Our target is HDC06929, a protein from the fruit flies of the Drosophilinae, or possibly one domain of it. The site spans helices, strands and loops, and mixes acidic and basic side chains with a few hydrophobic ones.

The target sequence is: MFPDLPQKPPRTLRYVEKAFDLVKSKKHVRDVVILNESGHPVMSTMDREDAVQFSGPFQAIRGRLERGMSKIDPTDELLMLRIRTRTNEVLLVPDSKITLLVVQNAHDYFEK

We start from this antibody Fv: VH: EVTLKESGPALVKPTQTLTLTCTFSGFSLATDYWKAGWIRQPPGKALEWLANIHWNDSKYYNPSLKNRLTISKDTSKNQVVLTMTNMDPVDTATYYCARMELGAYDVWGQGTMVTVSS VL: DIQMTQSPSSLSASVGDRVTITCLASEDIWSNLAWYQQKPGKAPKLLIYAAKYLQSGVPSRFSGSGSGTDYTLTISSLQPEDFATYYCQQRYDSSLTFGGGTKVEIK

This is the structural model for those sequences.
Amino acid sequence: MFPDLPQKPPRTLRYVEKAFDLVKSKKHVRDVVILNESGHPVMSTMDREDAVQFSGPFQAIRGRLERGMSKIDPTDELLMLRIRTRTNEVLLVPDSKITLLVVQNAHDYFEK
Amino acid sequence: EVTLKESGPALVKPTQTLTLTCTFSGFSLATDYWKAGWIRQPPGKALEWLANIHWNDSKYYNPSLKNRLTISKDTSKNQVVLTMTNMDPVDTATYYCARMELGAYDVWGQGTMVTVSS
Amino acid sequence: DIQMTQSPSSLSASVGDRVTITCLASEDIWSNLAWYQQKPGKAPKLLIYAAKYLQSGVPSRFSGSGSGTDYTLTISSLQPEDFATYYCQQRYDSSLTFGGGTKVEIK
């Protein structure tokens, strides 16, 4: 199950804080970064320099995936990207106004 | 359960180099996602952050001390190591290592007292 | 560096009192703030992360609030085990600055 994000853009930090709260309540979450439309961190459990450095590669991967998906089906939309490595799992969840990055333990998310 | 333990000399002479080791139990520095750091506290004074090191070998230092500090990891021994050069009596403090999770130090070692005197 | 000014530096209180400790950051830290408790001779213990979230195992009488540059730790009903020194720490930039501490003493 993917995190639910607030549905409207914030006039305040409320939208961003609700997304942050939801993700932080999940077990096995190690870090969370929320990016604005420009790809800059606006809220993070990482310090700002670390968050910028960490998020860059995933934003680049997202961009290439979205371009590729548009060539396959221009009516489709990337809802979530999950990258699993030996050391961790990174979830990238785009929203029209923010992008959520979650670092979590590399274990079976779907275990019963 | 994650635990951390500091080790190193209790007494160091001025100008010597201090080497402190933090040994982790309950997870693997070689295979897990982790962040860790060192914090010191002079007797009767406030906590002072020294350095952080992350699983991907990113390193961060207190700007006022960065020319004296080196942090490293030895994943084969499950250890994080802090080296501090040119020790001075004002560096007398309890030195803690700690793990960072969700942007805060959630697990701390018990600390090791380092006295710098001739 | 982001400077953290913690006040008061010390206070005296009785069991059952409501205690409020403040941290003021020199610039907006966007709720990237943690609170720690330290008893004499012991390592610090994390109480609150991200300004308002209770660490597991921390009693609900502890709460954090604030935004921007102003942050507050509140103990709603002080207990005997709460006499300790409290520290805030910002984690917005890589300087990871601690406040100067607030010692809570028995009146």

Numbering is sequential along each chain. Antibody residues are marked heavy or light, and unmarked residues belong to the target. Nobody has measured binding here: every structure and outcome comes from computation.

## Variant 1: heavy Y60K

For heavy Y60K, the predicted outcome is a gain of affinity over the start. The tyrosine in CDR-H2 hydrogen-bonds to Asp50, whereas lysine forms salt bridges with both Asp47 and Asp50. A positive charge probably suits this acidic patch, and we carry the mutation forward.

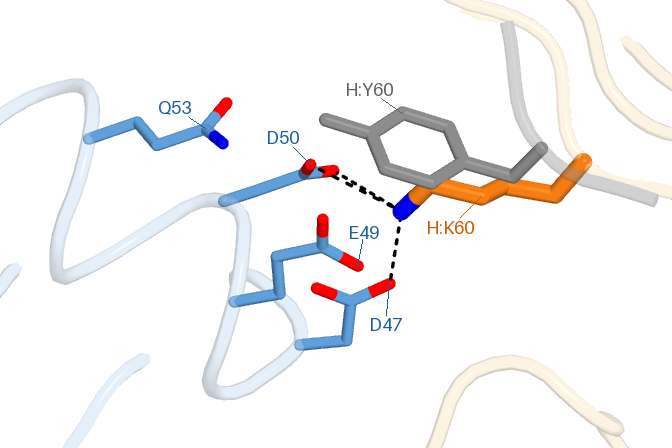
Heavy Y60K is shown with the old side chain gray, the new one orange, and target Asp47, Glu49, Asp50 and Gln53 blue. Here and below, any dashes link polar atoms that lie close in one sampled model; the text follows the consensus of the predictions, so the two can differ.

## Variant 2: heavy G103S

The heavy G103S variant will presumably bind on par with the best design so far. In CDR-H3, glycine grazes Thr45 and serine grazes Phe20. Heavy Glu101 loses its salt bridge to Arg30 without evident cost. We keep glycine.

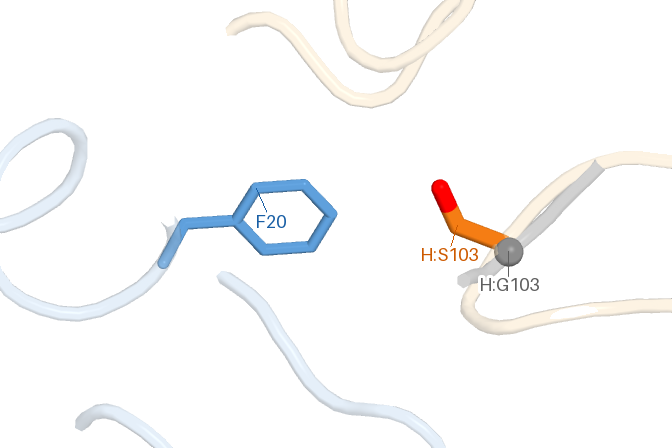
Heavy G103S appears beside Phe20, with the old binder laid onto the new pose.

## Variant 3: heavy Y33L

Heavy Y33L yields a binder predicted to grip far less firmly. This CDR-H1 tyrosine rests against Arg30, Asp31, Asn88 and Val103, and hydrogen-bonds to Asp31. With leucine, the antibody cannot be placed reliably. The broad ring and its hydroxyl may both matter, and tyrosine stays.

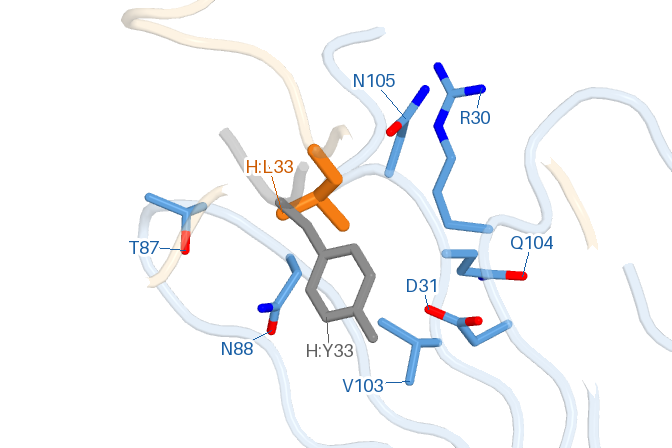
Heavy Y33L is shown with Arg30, Asp31, Asn88 and Val103.

## Variant 4: heavy L102I

With heavy L102I, modelled binding holds steady. Isoleucine preserves this CDR-H3 position's backbone hydrogen bond with Arg30 and its contact with Thr45, though not with Val29. Similar size and hydrophobicity seem sufficient. We retain leucine.

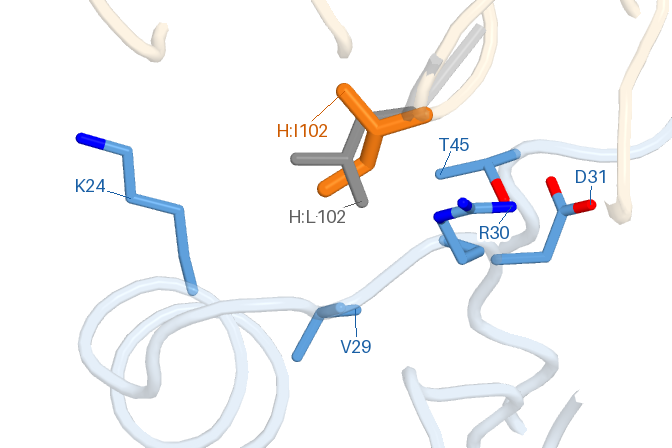
Heavy L102I sits among Val29, Arg30, Asp31 and Thr45.

## Variant 5: heavy L102I, light S31G

Once heavy L102I and light S31G are introduced, the binder is expected to be neither tighter nor weaker. This time isoleucine contacts Val29, Arg30 and Thr45 but lacks the backbone bond. In CDR-L1, glycine gives up serine's faint contact with Glu17. Neither mutation is kept.

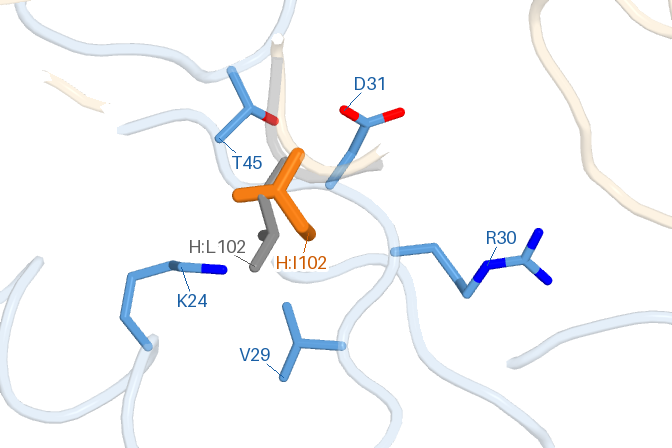
Heavy L102I is drawn with Lys24, Val29, Arg30 and Thr45.

## Variant 6: light W30Y, light K52S

For light W30Y with light K52S, the prediction is essentially unchanged affinity. Neither aromatic residue at light 30, in CDR-L1, makes a lasting contact. Serine removes the salt bridge from light Lys52, in CDR-L2, to Glu17, suggesting that this pairing contributes little. We adopt neither.

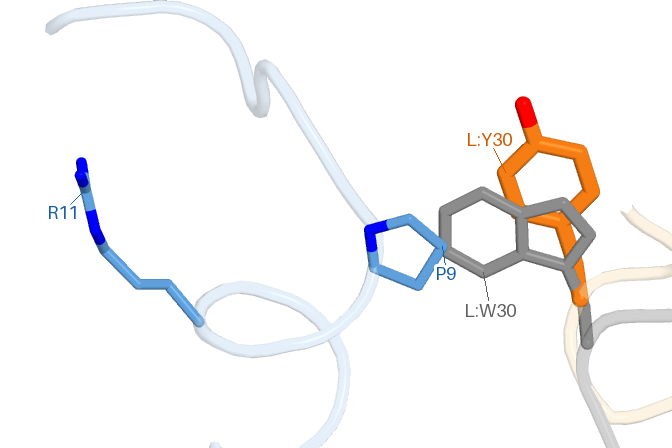
Light W30Y appears with Pro9 and Arg11.

## Variant 7: light S94H

The light S94H variant will presumably match the best design so far. Serine skims Asp47 and histidine skims Glu49, so this CDR-L3 position looks peripheral. Serine remains.

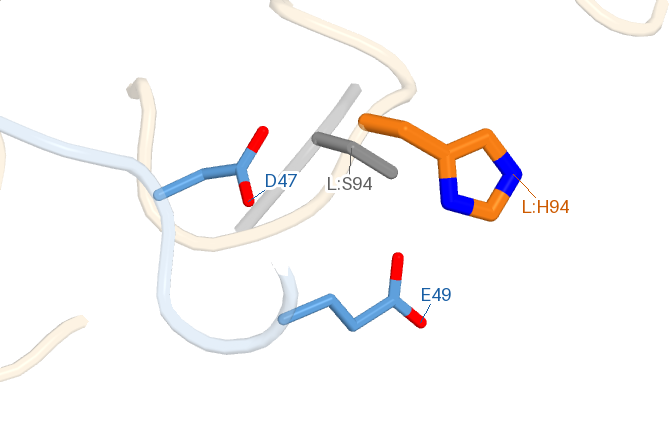
Light S94H is shown near Asp47 and Glu49.

## Variant 8: heavy D32L, heavy L102A

Heavy D32L with heavy L102A yields a far weaker predicted grip. Beforehand, heavy Asp32 in CDR-H1 only brushes Thr87, while heavy Leu102 lies against Val29 and Thr45. Afterwards, no dependable binding arrangement emerges. Alanine may be too small to fill that space, but we cannot separate the two mutations, and both are dropped.

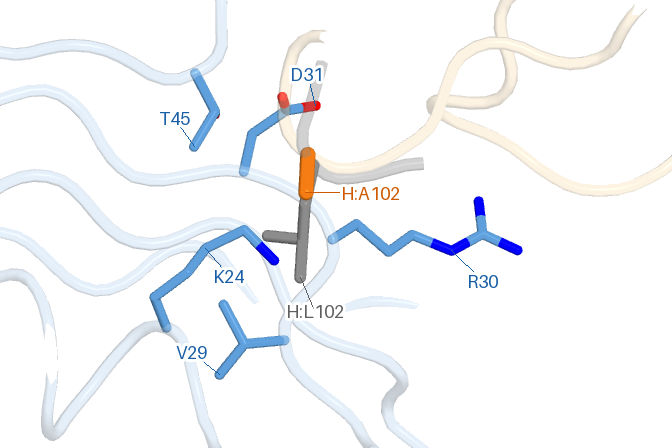
Heavy L102A is drawn with Val29, Arg30, Asp31 and Thr45.

## Variant 9: light Y53R

With light Y53R, computed binding stays about level. The CDR-L2 tyrosine contacts Phe20, Asp21 and Lys24 and hydrogen-bonds to Asp21. Arginine keeps only Lys24, and light Lys52 loses its bridge to Glu17. The contacts do not explain why this costs so little. We keep tyrosine.

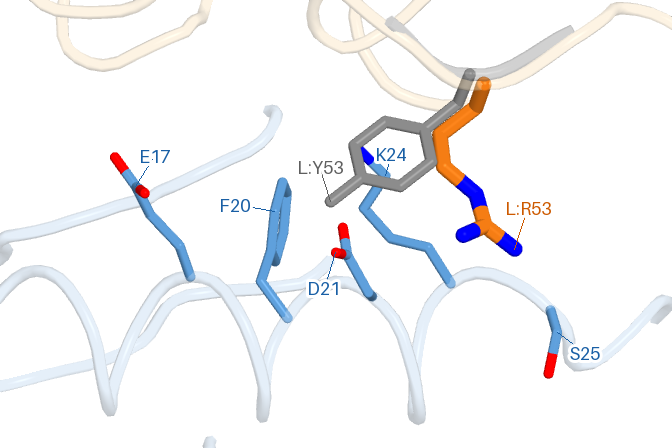
Light Y53R appears with Glu17, Phe20, Asp21 and Lys24.

## Variant 10: heavy R99G, heavy E101L

Once heavy R99G and heavy E101L are introduced, the antibody becomes a far weaker binder in the model. Both CDR-H3 residues start near Arg30, the arginine as a like charge and the glutamate as a salt-bridge partner. The mutant has no trustworthy placement. Variant 2 tolerates losing that bridge, so a disturbed loop shape may be involved, though neither mutation can be singled out. Both are discarded.

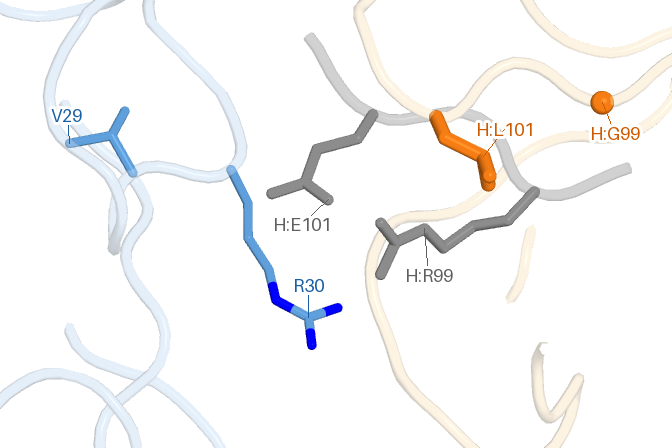
Heavy R99G and heavy E101L are shown with Val29 and Arg30.

## Variant 11: light R91G

For light R91G, the predicted outcome is a large gain of affinity. The CDR-L3 arginine hydrogen-bonds to the backbone of Ser44, Thr45 and Met46, while glycine merely grazes Met46 and Asp47.

Elsewhere, however, light Trp30 now reaches Pro41, and heavy Leu102 trades its contact with Val29 for Arg30 and Asp31. The bulky arginine may have kept neighbouring loops from settling, despite its own hydrogen bonds. We carry glycine forward.

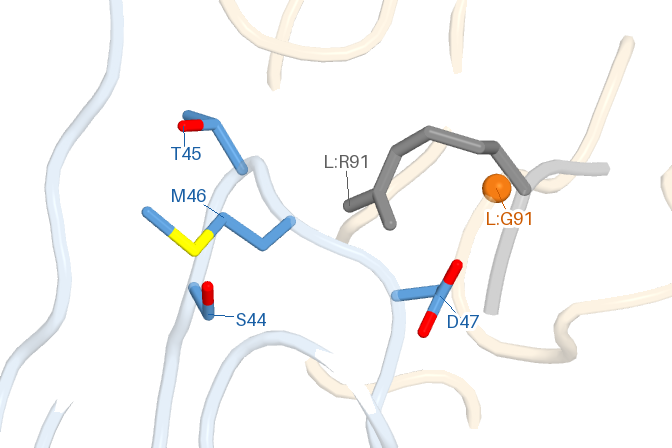
Light R91G is drawn beside Ser44, Thr45, Met46 and Asp47.

## Variant 12: heavy E101D, light D93N

The variant with heavy E101D and light D93N is expected to bind like the best design so far. The shorter acid loses its packing against Arg30 but preserves the salt bridge. At light 93, in CDR-L3, both side chains hardly reach the target. Neither mutation is retained.

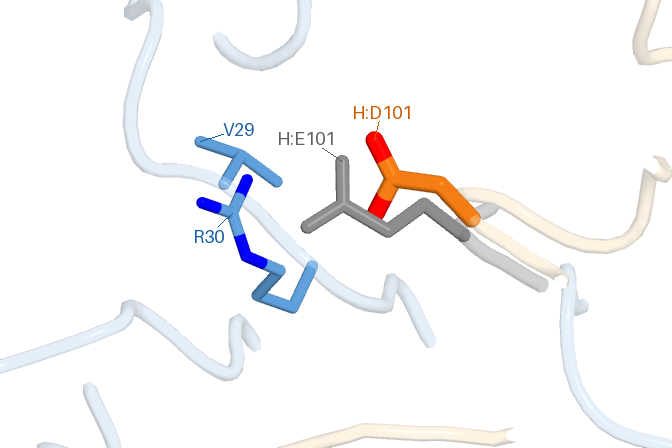
Heavy E101D appears with Val29 and Arg30.

## Variant 13: heavy L102F

Heavy L102F yields a binder predicted to hold the target less firmly. Phenylalanine contacts Val29, Arg30 and Thr45, but loses Asp31 and the backbone bond with Arg30. Light Trp30 also parts from Met43 and Ser44. Since variant 5 tolerates losing that bond, the ring's bulk is the likelier cause. Leucine stays.

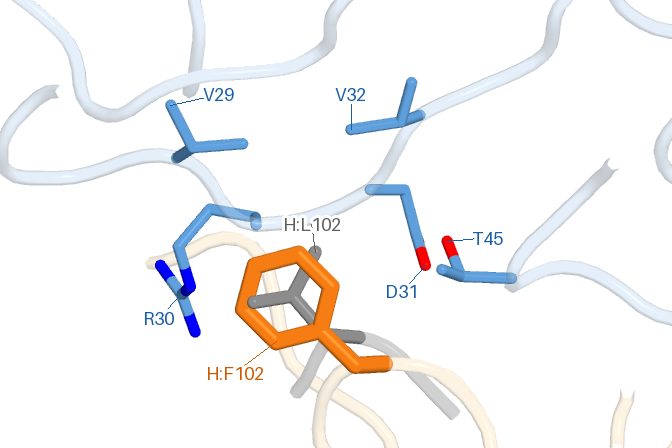
Heavy L102F sits among Val29, Arg30, Asp31, Val32 and Thr45.

## Variant 14: heavy L102V, light Y49L

With heavy L102V and light Y49L, modelled binding weakens. Valine keeps the backbone bond and Thr45 but no longer presses against Arg30 or Asp31. In the framework, light Leu49 loses tyrosine's slight contact with Lys24, and elsewhere light Trp30 leaves Met43, Ser44 and Arg48. Either smaller side chain could loosen the fit, and we keep neither.

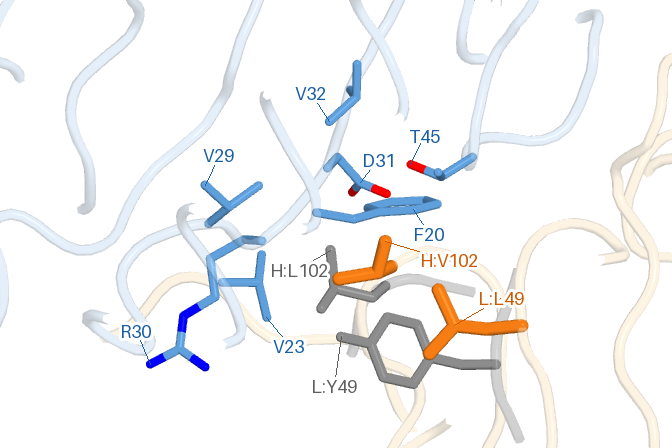
Heavy L102V and light Y49L are shown with Phe20, Arg30, Asp31 and Thr45.

## Variant 15: light W30L, light D93S

Once light W30L and light D93S are introduced, the antibody's predicted affinity rises above that of the best design so far. By now, light Trp30 lies along Pro41 through Ser44 and touches Arg48. Leucine retains Pro41, Val42 and Met43 and adds a backbone hydrogen bond with Ser44. Light 93 remains marginal.

Salt bridges also appear from light Glu27 to Arg48 and from heavy Lys60 to Glu49. Leucine may let CDR-L1 sit closer, and serine may ease repulsion near Asp47, but their contributions are not separated. Both go forward.

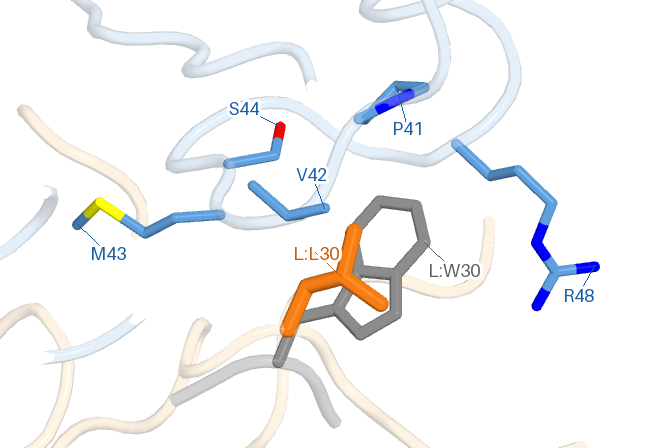
Light W30L is drawn with Pro41, Val42, Met43, Ser44 and Arg48.

## Variant 16: light Y92H

For light Y92H, the prediction is no appreciable change in affinity. Histidine loses this CDR-L3 tyrosine's contacts with Ser44 and Asp47, but keeps both the packing and the backbone hydrogen bond with Arg48, which may matter more. We retain tyrosine.

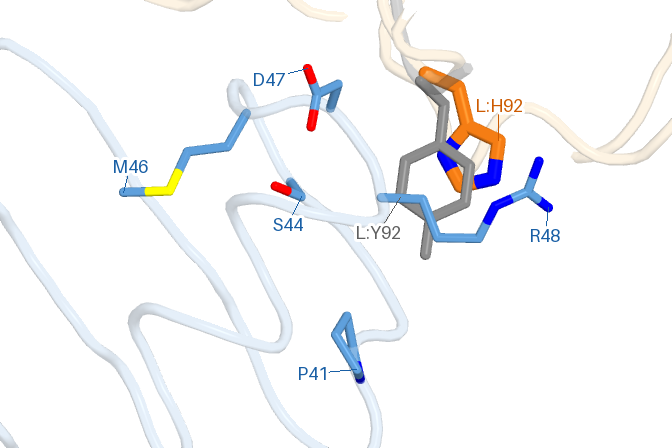
Light Y92H appears with Ser44, Asp47 and Arg48.

## Variant 17: light Y53D

The light Y53D variant is expected to show weaker binding than the best design so far. Aspartate keeps Phe20 but loses the contact with Lys24 and the hydrogen bonds to Asp21 and the Glu17 backbone. Arginine also sheds contacts here and is tolerated, so repulsion from Glu17 and Asp21 is a plausible explanation. Tyrosine stays.

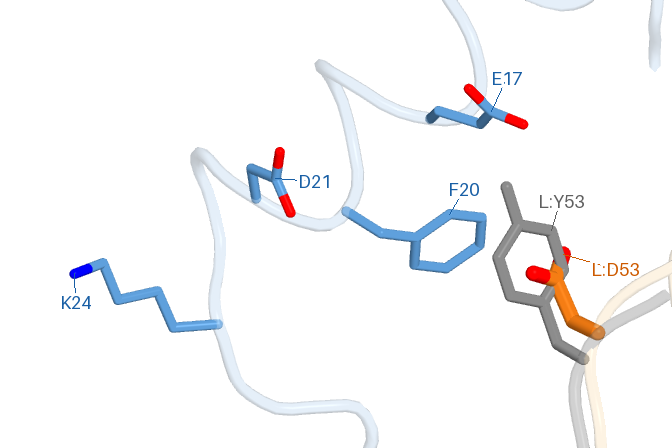
Light Y53D is shown with Glu17, Phe20, Asp21 and Lys24.

The best design overall is variant 15, which carries heavy Y60K with light W30L, R91G and D93S. Its interface is modelled confidently, and its predicted binding is far better than the start's.

Its sequence is: VH: EVTLKESGPALVKPTQTLTLTCTFSGFSLATDYWKAGWIRQPPGKALEWLANIHWNDSKKYNPSLKNRLTISKDTSKNQVVLTMTNMDPVDTATYYCARMELGAYDVWGQGTMVTVSS VL: DIQMTQSPSSLSASVGDRVTITCLASEDILSNLAWYQQKPGKAPKLLIYAAKYLQSGVPSRFSGSGSGTDYTLTISSLQPEDFATYYCQQGYSSSLTFGGGTKVEIK

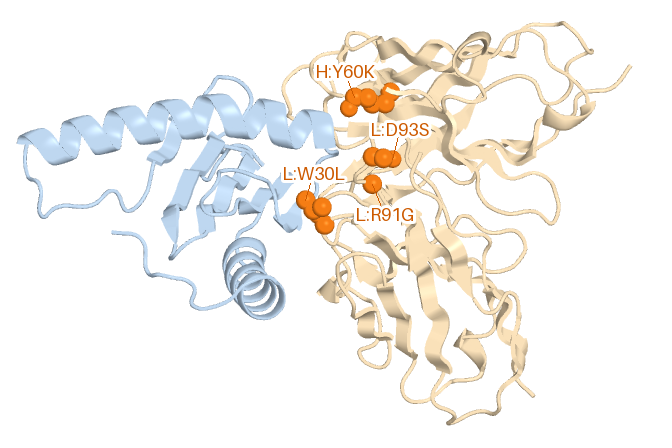
The final complex shows the target in pale blue, the binder in pale orange, and side chains that differ from the start as orange spheres.

So what does this target want? On the heavy chain, the predictions favor tyrosine at 33 against Arg30 and Asp31, lysine at 60 facing Asp47, Glu49 and Asp50, and a medium aliphatic side chain, leucine or isoleucine, at 102. Either acid at heavy 101 can pair with Arg30.

On the light chain, they favor glycine at 91, apparently to leave room, and leucine at 30 along Pro41 to Met43, tested together with serine at light 93. Tyrosine or histidine serves at light 92, and tyrosine or arginine at light 53.

They argue against leucine at heavy 33, phenylalanine at heavy 102, aspartate at light 53 and arginine at light 91. Shrinking heavy 102, or replacing heavy 99 and 101 with uncharged residues, also looks risky, although that evidence comes only from paired mutations.